# Tuning a two-helix minibinder against a bacterial ribonuclease HI

Target, a bacterial ribonuclease HI family protein: MKAFIDGASRGNPGPASTGVQLLDDSGAVLKEHGRTLGVQTNNVAEYEALLDALRLAKDLGATELLVHSDSLLLVKQVQGEYRVKNAGLALLKAKAAALIREFSVVKLVHVRRELNKDADRLANMALDGTPI

Starting minibinder: QSLLEILYSMYNEAQNKIQRAIDELEEAKEELEEGGGDPELEAEIKELDKEIEELDDEAQELEMLIQALAAQ

The predicted pose of the binder on its target:
């Protein structure tokens, strides 16, 4: 199973959301999801999008997940390459780690924004109040 | 200008610097892949990666101060 995730924040901090698209291995869309977060930073929104993807993938019975994110900071922090000193982000990272342990394999890869447009669209639809 | 507004401005400036350094890092990685190995590009990538982490440390401290102040 593949995931594309995006966190949006209008103002950073500002009105924030998650966008998640889940695909099977053939590229067929399994799930599209968006959720509003209230006023948050973009980094919080990116972590929340990862949590949403892990929860949704688990509910669909995935044991292996490839997560695509356009946030280098998220990928580096979750992989342990960058330090997480912020207590709020550290809590979100710990929640992500707990969910990741329930899978056989989870991989995070950084992708360019141009390759993450569907997740961006879903995050913006949530902020705009557009049904998904 | 309130303390919260000053912290927001500092936080956003830090995030702008991070994004510029990420853009430079991605350009250097693309050039390295096309060129088949270059010690100067590898050194530049390491320095940019370190710079991004140091800027992110600063941004995380500012975010923490913003969150604490907004909760009062």
């Amino acid at each position: 199973m593949k995931a594309f995730i995006d966190g949006a924040s209008r103002g950073n901090p500002g009105p924030a959301s998650t966008g998640v698209q889940l695909l099977d291995d053939s590229g067929a869309v399994l799930k599209e999801h968006g959720r509003t977060l209230g006023v948050q930073t973009n980094n919080v929104a990116e972590y929340e999008a990862l949590l949403d993807a892990l929860r949704l993938a688990k509910d669909l019975g995935a044991t292996e997940l490839l997560v695509h994110s356009d946030s280098l900071l998220l990928v580096k922090q979750v992989q342990g390459e960058y330090r997480v000193k912020n207590a709020g982000l550290a809590l979100l990272k710990a929640k992500a780690a707990a969910l990741i342990r329930e899978f056989s394999v989870v991989k995070l890869v950084h992708v360019r924004r141009e390759l993450n447009k569907d997740a961006d669209r879903l995050a913006n639809m949530a902020l705009d109040g557009t049904p998904i | 200008q309130s303390l919260l507004e000053i912290l927001y401005s500092m936080y956003n400036e830090a995030q702008n610097k991070i994004q510029r350094a990420i853009d430079e890092l991605e350009e250097a990685k693309e050039e390295l892949e096309e060129g088949g190995g270059d010690p100067e590009l590898e050194a530049e990538i390491k320095e940019l990666d370190k710079e991004i982490e140091e800027l992110d440390d600063e941004a995380q401290e500012l975010e923490m101060l913003i969150q604490a102040l907004a909760a009062q």

The binder's first helix lies along the target's N12, P13, L72, L73 and R112. Its second helix meets the target's T41, K76, Q77 and the loop around Y82 to N86. Every structure and every effect on binding here comes from computation, not experiment.

Substitutions always refer to the binder. Each mutant is built on, and compared with, the current lead, the best design up to that point.

## D49->I

In the D49->I mutant, predicted recognition of the target is far poorer. On the second helix, D49 forms a salt bridge with the target's K76, and hydrogen-bonds to and packs against its Y82. Isoleucine can make neither polar bond, which probably explains why the model no longer places the binder reliably.

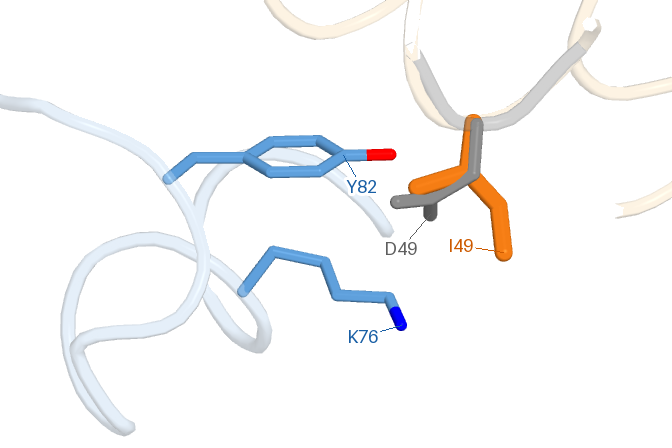
D49->I overlaid on the earlier pose near target K76 and Y82, with the old side chain gray, the new one orange and target residues blue. Each close-up shows one of several predicted models, with close polar atoms joined by dashes; some don't hold up in repeat predictions, and the text doesn't count them.

## E26->Q and D49->Q

The verdict on E26->Q with D49->Q: probably a much worse binder, with no dependable pose. First-helix E26 only grazes the target's H110 and R112. Glutamine at 49 can still hydrogen-bond but has no charge to offer target K76, making it the likelier culprit.

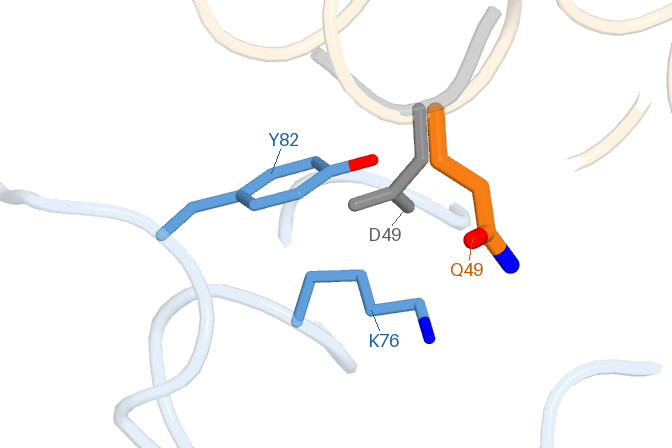
D49->Q beside target K76 and Y82.

## K46->A and D56->S

In the model, K46->A with D56->S appears to compromise binding severely, leaving the pose uncertain. Both sit on the second helix. K46 has no steady partner, whereas D56 packs on the target's L73 and hydrogen-bonds to its Q77. Serine may be too short for those jobs, though neither change is tested alone.

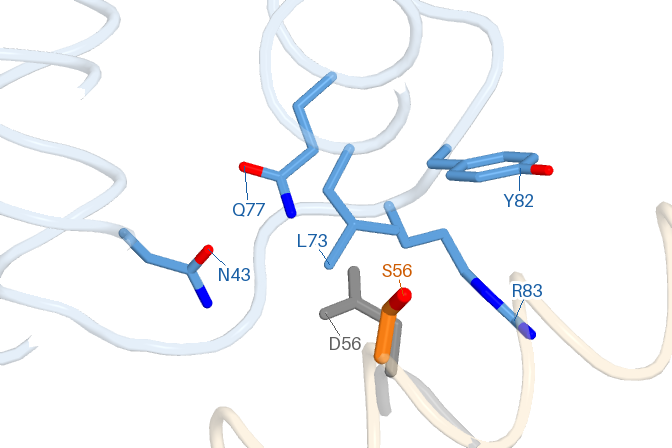
D56->S overlaid on the earlier pose near target N43, L73, Q77, Y82 and R83.

## Y8->I and E53->I

The Y8->I, E53->I mutant is one to drop, predicted to bind far worse. First-helix Y8 rests on the target's P13, a classic pairing of aromatic ring and proline. Second-helix E53 packs on target Y82 and bonds to both the backbone and the charged tip of R83. The isoleucines give up the ring and the polar bonds together, and no convincing pose remains.

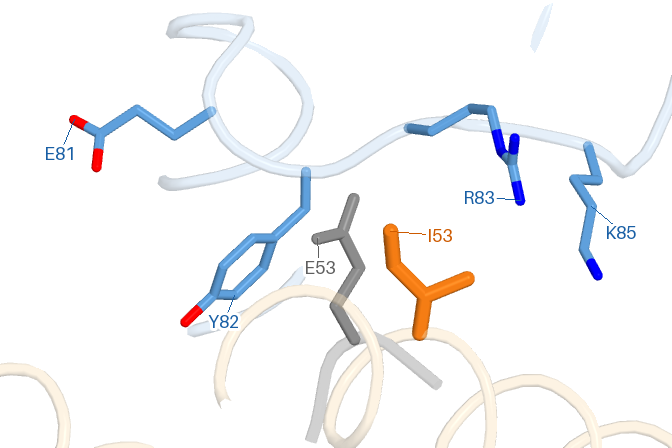
E53->I beside target E81, Y82, R83 and K85.

## I66->M

As long as I66->M is included, the binder is expected to outbind the current lead. Late in the second helix, I66 has no steady target contact, while the longer, more flexible methionine just brushes the target's P13. So light a touch hardly explains the gain. M66 is carried forward.

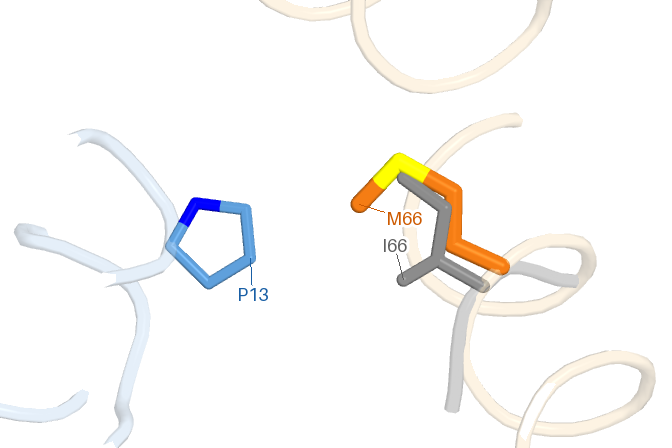
I66->M beside target P13.

## E53->H and E63->Q

Compared with the current lead, the binder carrying E53->H and E63->Q shows a large loss of predicted affinity. E53 holds the target's Y82 and R83 backbone, while E63, further along the helix, hydrogen-bonds to and packs on target T41. Both replacements can still hydrogen-bond, and with no reliable pose the cause stays unclear.

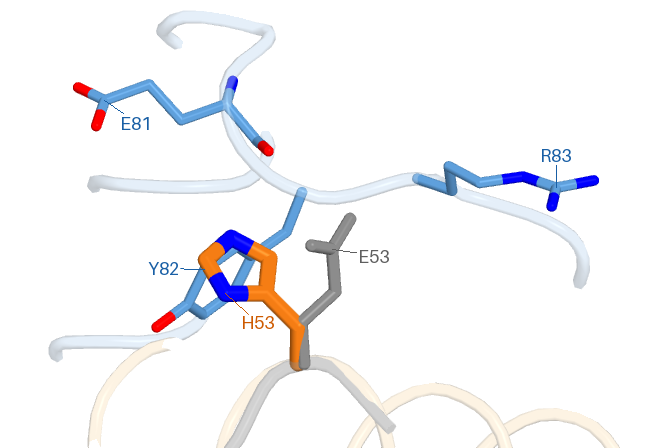
E53->H overlaid on the earlier pose near target E81, Y82 and R83.

## N12->D and M64->R

With N12->D and M64->R, modelled recognition is much poorer and the placement uncertain. The binder's first-helix N12 hydrogen-bonds to the backbone of the target's own N12, and second-helix M64 packs on target N86. Aspartate cannot donate a hydrogen bond, and arginine brings positive charge near target K85. Either could be responsible.

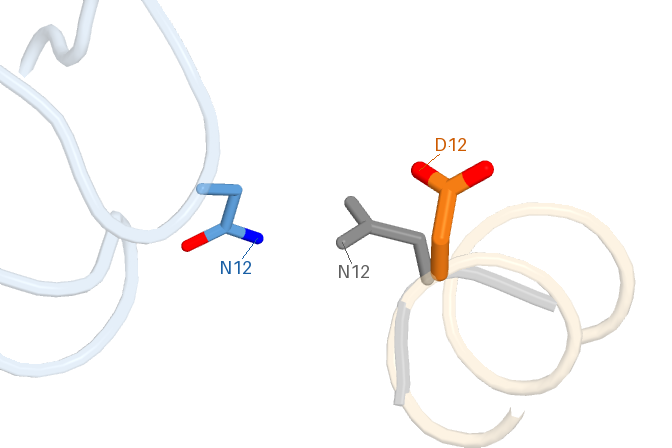
N12->D overlaid on the earlier pose near target N12.

## E30->W and D49->I

The call on E30->W with D49->I: probably a far worse binder, which the model cannot place with confidence. Tryptophan removes first-helix E30's salt bridge to the target's R112, and isoleucine again removes the polar bonds to target K76 and Y82. Since D49->I is so costly alone, this says little about position 30.

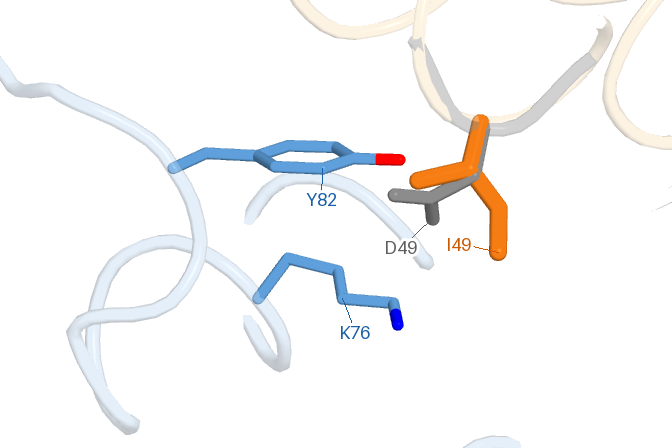
D49->I overlaid on the earlier pose near target K76 and Y82.

## E53->Y and M66->P

By calculation, E53->Y with M66->P appears to weaken binding drastically, and no clear pose emerges. Tyrosine puts a bulky ring where E53 meets the target's Y82 and R83. Proline replaces the methionine near target P13 and, lacking a backbone NH, may disrupt the second helix.

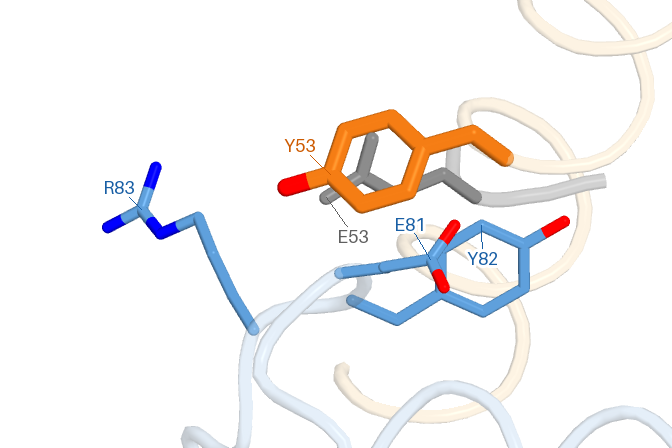
E53->Y overlaid on the earlier pose near target E81, Y82 and R83.

## L25->Y and E63->M

The L25->Y, E63->M mutant is a keeper, predicted to bind better. First-helix L25 scarcely reaches the target's L72, but the larger tyrosine packs against it. M63 gives up the hydrogen bond to target T41 and only skims T41 and N86.

Elsewhere, the binder's Y8, Y11 and N12 lose contacts with target P13, T41 and N12, respectively. Better packing on L72 may outweigh these losses, though the two substitutions are not separated. Both join the lead.

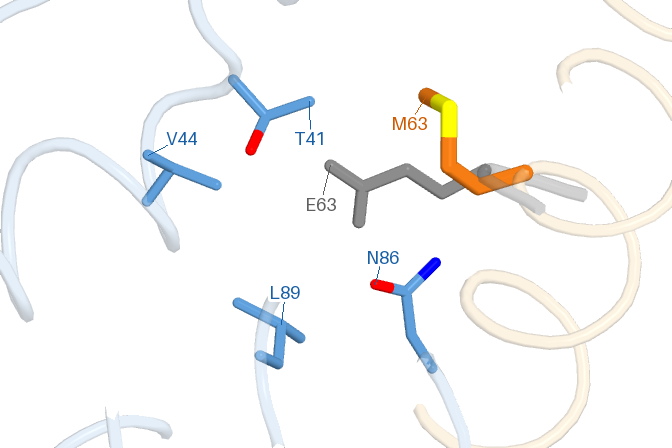
E63->M beside target T41, V44, N86 and L89.

## Y25->F, E30->Y and E53->D

With Y25->F, E30->Y and E53->D included, the binder is expected to fall far short of the current lead. Phenylalanine keeps a ring for the target's L72, but tyrosine forfeits the salt bridge to target R112, and the shorter aspartate may struggle to reach target Y82 and R83. Without a trustworthy pose, the blame cannot be divided.

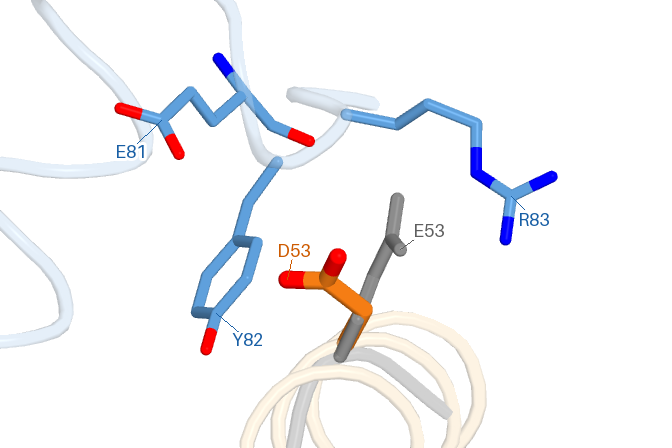
E53->D overlaid on the earlier pose near target E81, Y82 and R83.

## Q15->D and E53->H

Relative to the current lead, the binder carrying Q15->D and E53->H shows a gain in predicted affinity. First-helix Q15 has only a glancing contact with the target's N12, whereas aspartate hydrogen-bonds to it. H53 keeps the packing on target Y82 and trades the R83 salt bridge for packing and a hydrogen bond to that residue's backbone.

Both are carried forward. The earlier loss with E53->H may therefore reflect its partner, E63->Q, or the different background.

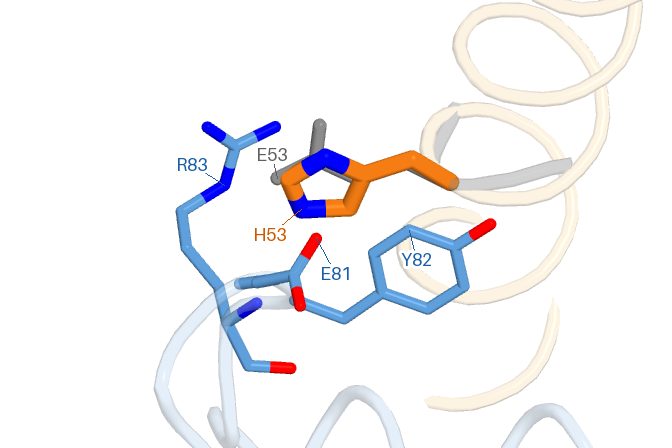
E53->H beside target E81, Y82 and R83.

## S9->E, N12->R and M64->S

In the mutant with S9->E, N12->R and M64->S, computed recognition is better. First-helix position 9 has no steady target contact before or after. The binder's N12 has become only a faint contact, while R12 packs along target N12 and hydrogen-bonds to its backbone. S64 exchanges methionine's packing on target K85 and N86 for a hydrogen bond to N86.

The new hydrogen bonds plausibly help, though no substitution earns individual credit. All three enter the lead.

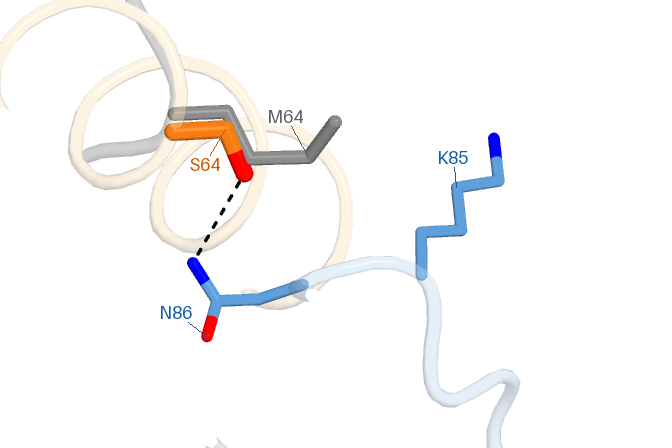
M64->S beside target K85 and N86.

## H53->L

The note on H53->L: probably a neutral change for binding. Leucine still packs on the target's Y82 but loses both contacts with R83, and the binder's D49 now lies near the like-charged target E81. That this costs so little suggests Y82 packing matters more here than bonding to R83. The lead keeps H53.

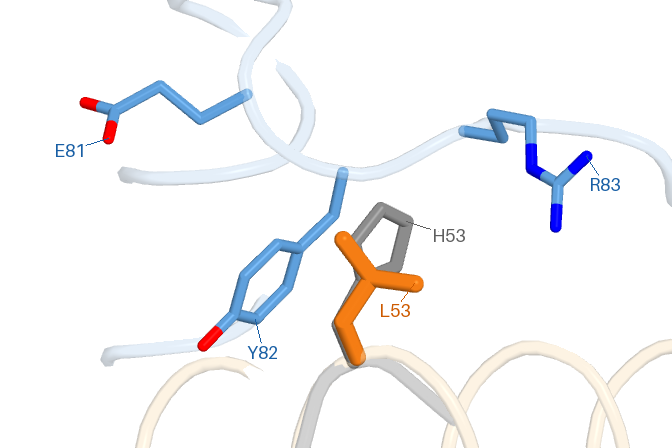
H53->L beside target E81, Y82 and R83.

## I52->Q

According to the model, I52->Q appears to damage binding badly. Second-helix I52 packs against the target's Y82, and with glutamine there the binder has no reliable pose. A polar amide is probably a poor substitute for a hydrophobic surface against that ring.

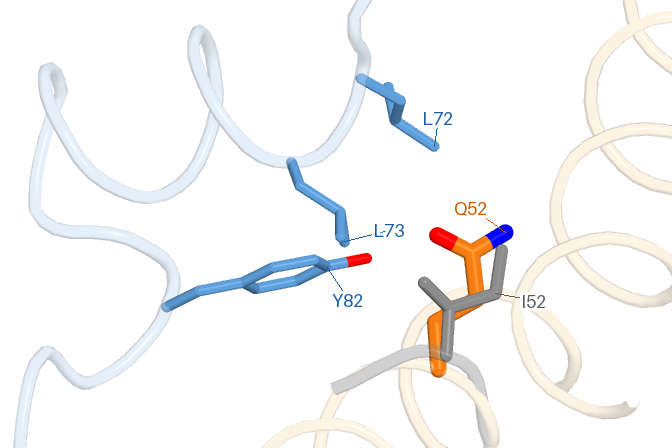
I52->Q overlaid on the earlier pose near target L72, L73 and Y82.

## I18->S, D56->Y and D57->E

The I18->S, D56->Y, D57->E mutant is a drop, predicted to bind far worse. First-helix I18 packs on the target's L73, which serine hardly reaches. Y56 retains the contacts with target L73 and Q77 and adds packing on Q77 and Y82. Next door, E57 moves the salt bridge from target R83 to K85.

The binder's Q60 gains packing on target V84 and K85, while H53 loses its packing on R83. Uncovering L73 or crowding the site with tyrosine could explain the loss, but added contacts clearly do not ensure a better prediction.

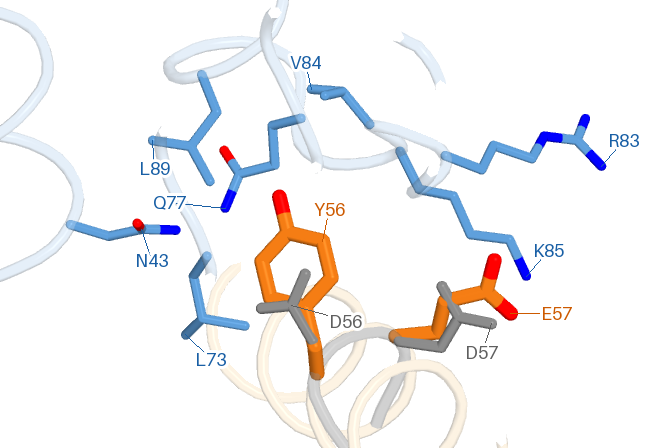
D56->Y and D57->E beside target N43, L73, Q77, R83, V84, K85 and L89.

## The resulting design

The best design overall: QSLLEILYEMYREADNKIQRAIDEYEEAKEELEEGGGDPELEAEIKELDKEIHELDDEAQELMSLMQALAAQ

It carries S9->E, N12->R, Q15->D, L25->Y, E53->H, E63->M, M64->S and I66->M. It is predicted to bind far better than the starting design, with a confidently modelled interface.

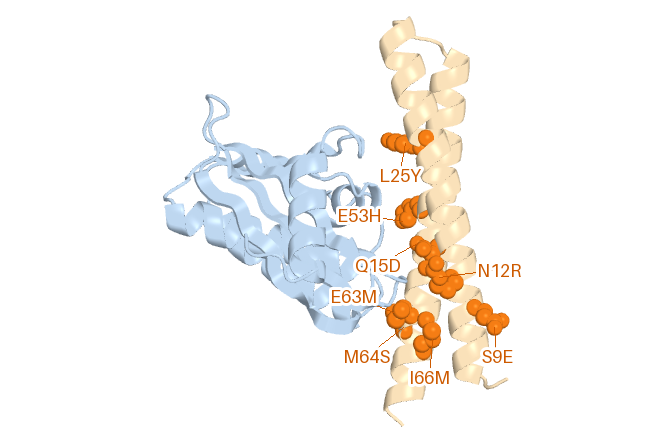
The final complex, with the target pale blue, the binder pale orange and side chains that differ from the start as orange spheres.

## What this target wants

The predictions most clearly favor a firm hold on the target's Y82. That means aspartate at binder position 49, which also pairs with target K76, and hydrophobic isoleucine at 52. Position 53 packs on the same ring and accepts histidine or leucine in the later design.

With less direct evidence, they favor covering the target's L72 and L73 with binder I18, I22 and Y25, and its P13 with Y8 and Y11. Polar groups surround this packing: binder R12 and D15 meet target N12, E26 meets H110, E30 meets R112, D56 meets Q77 and D57 meets R83. The binder's Q60 bonds to the backbone of target R83, K85 and N86, with S64 and Q67 also bonding to N86.

The predictions argue against removing the charge at binder position 49 or making 52 polar. Shrinking 18, resizing 56, losing the acid at 30 and putting proline in the second helix also look risky, though each appears only alongside other substitutions.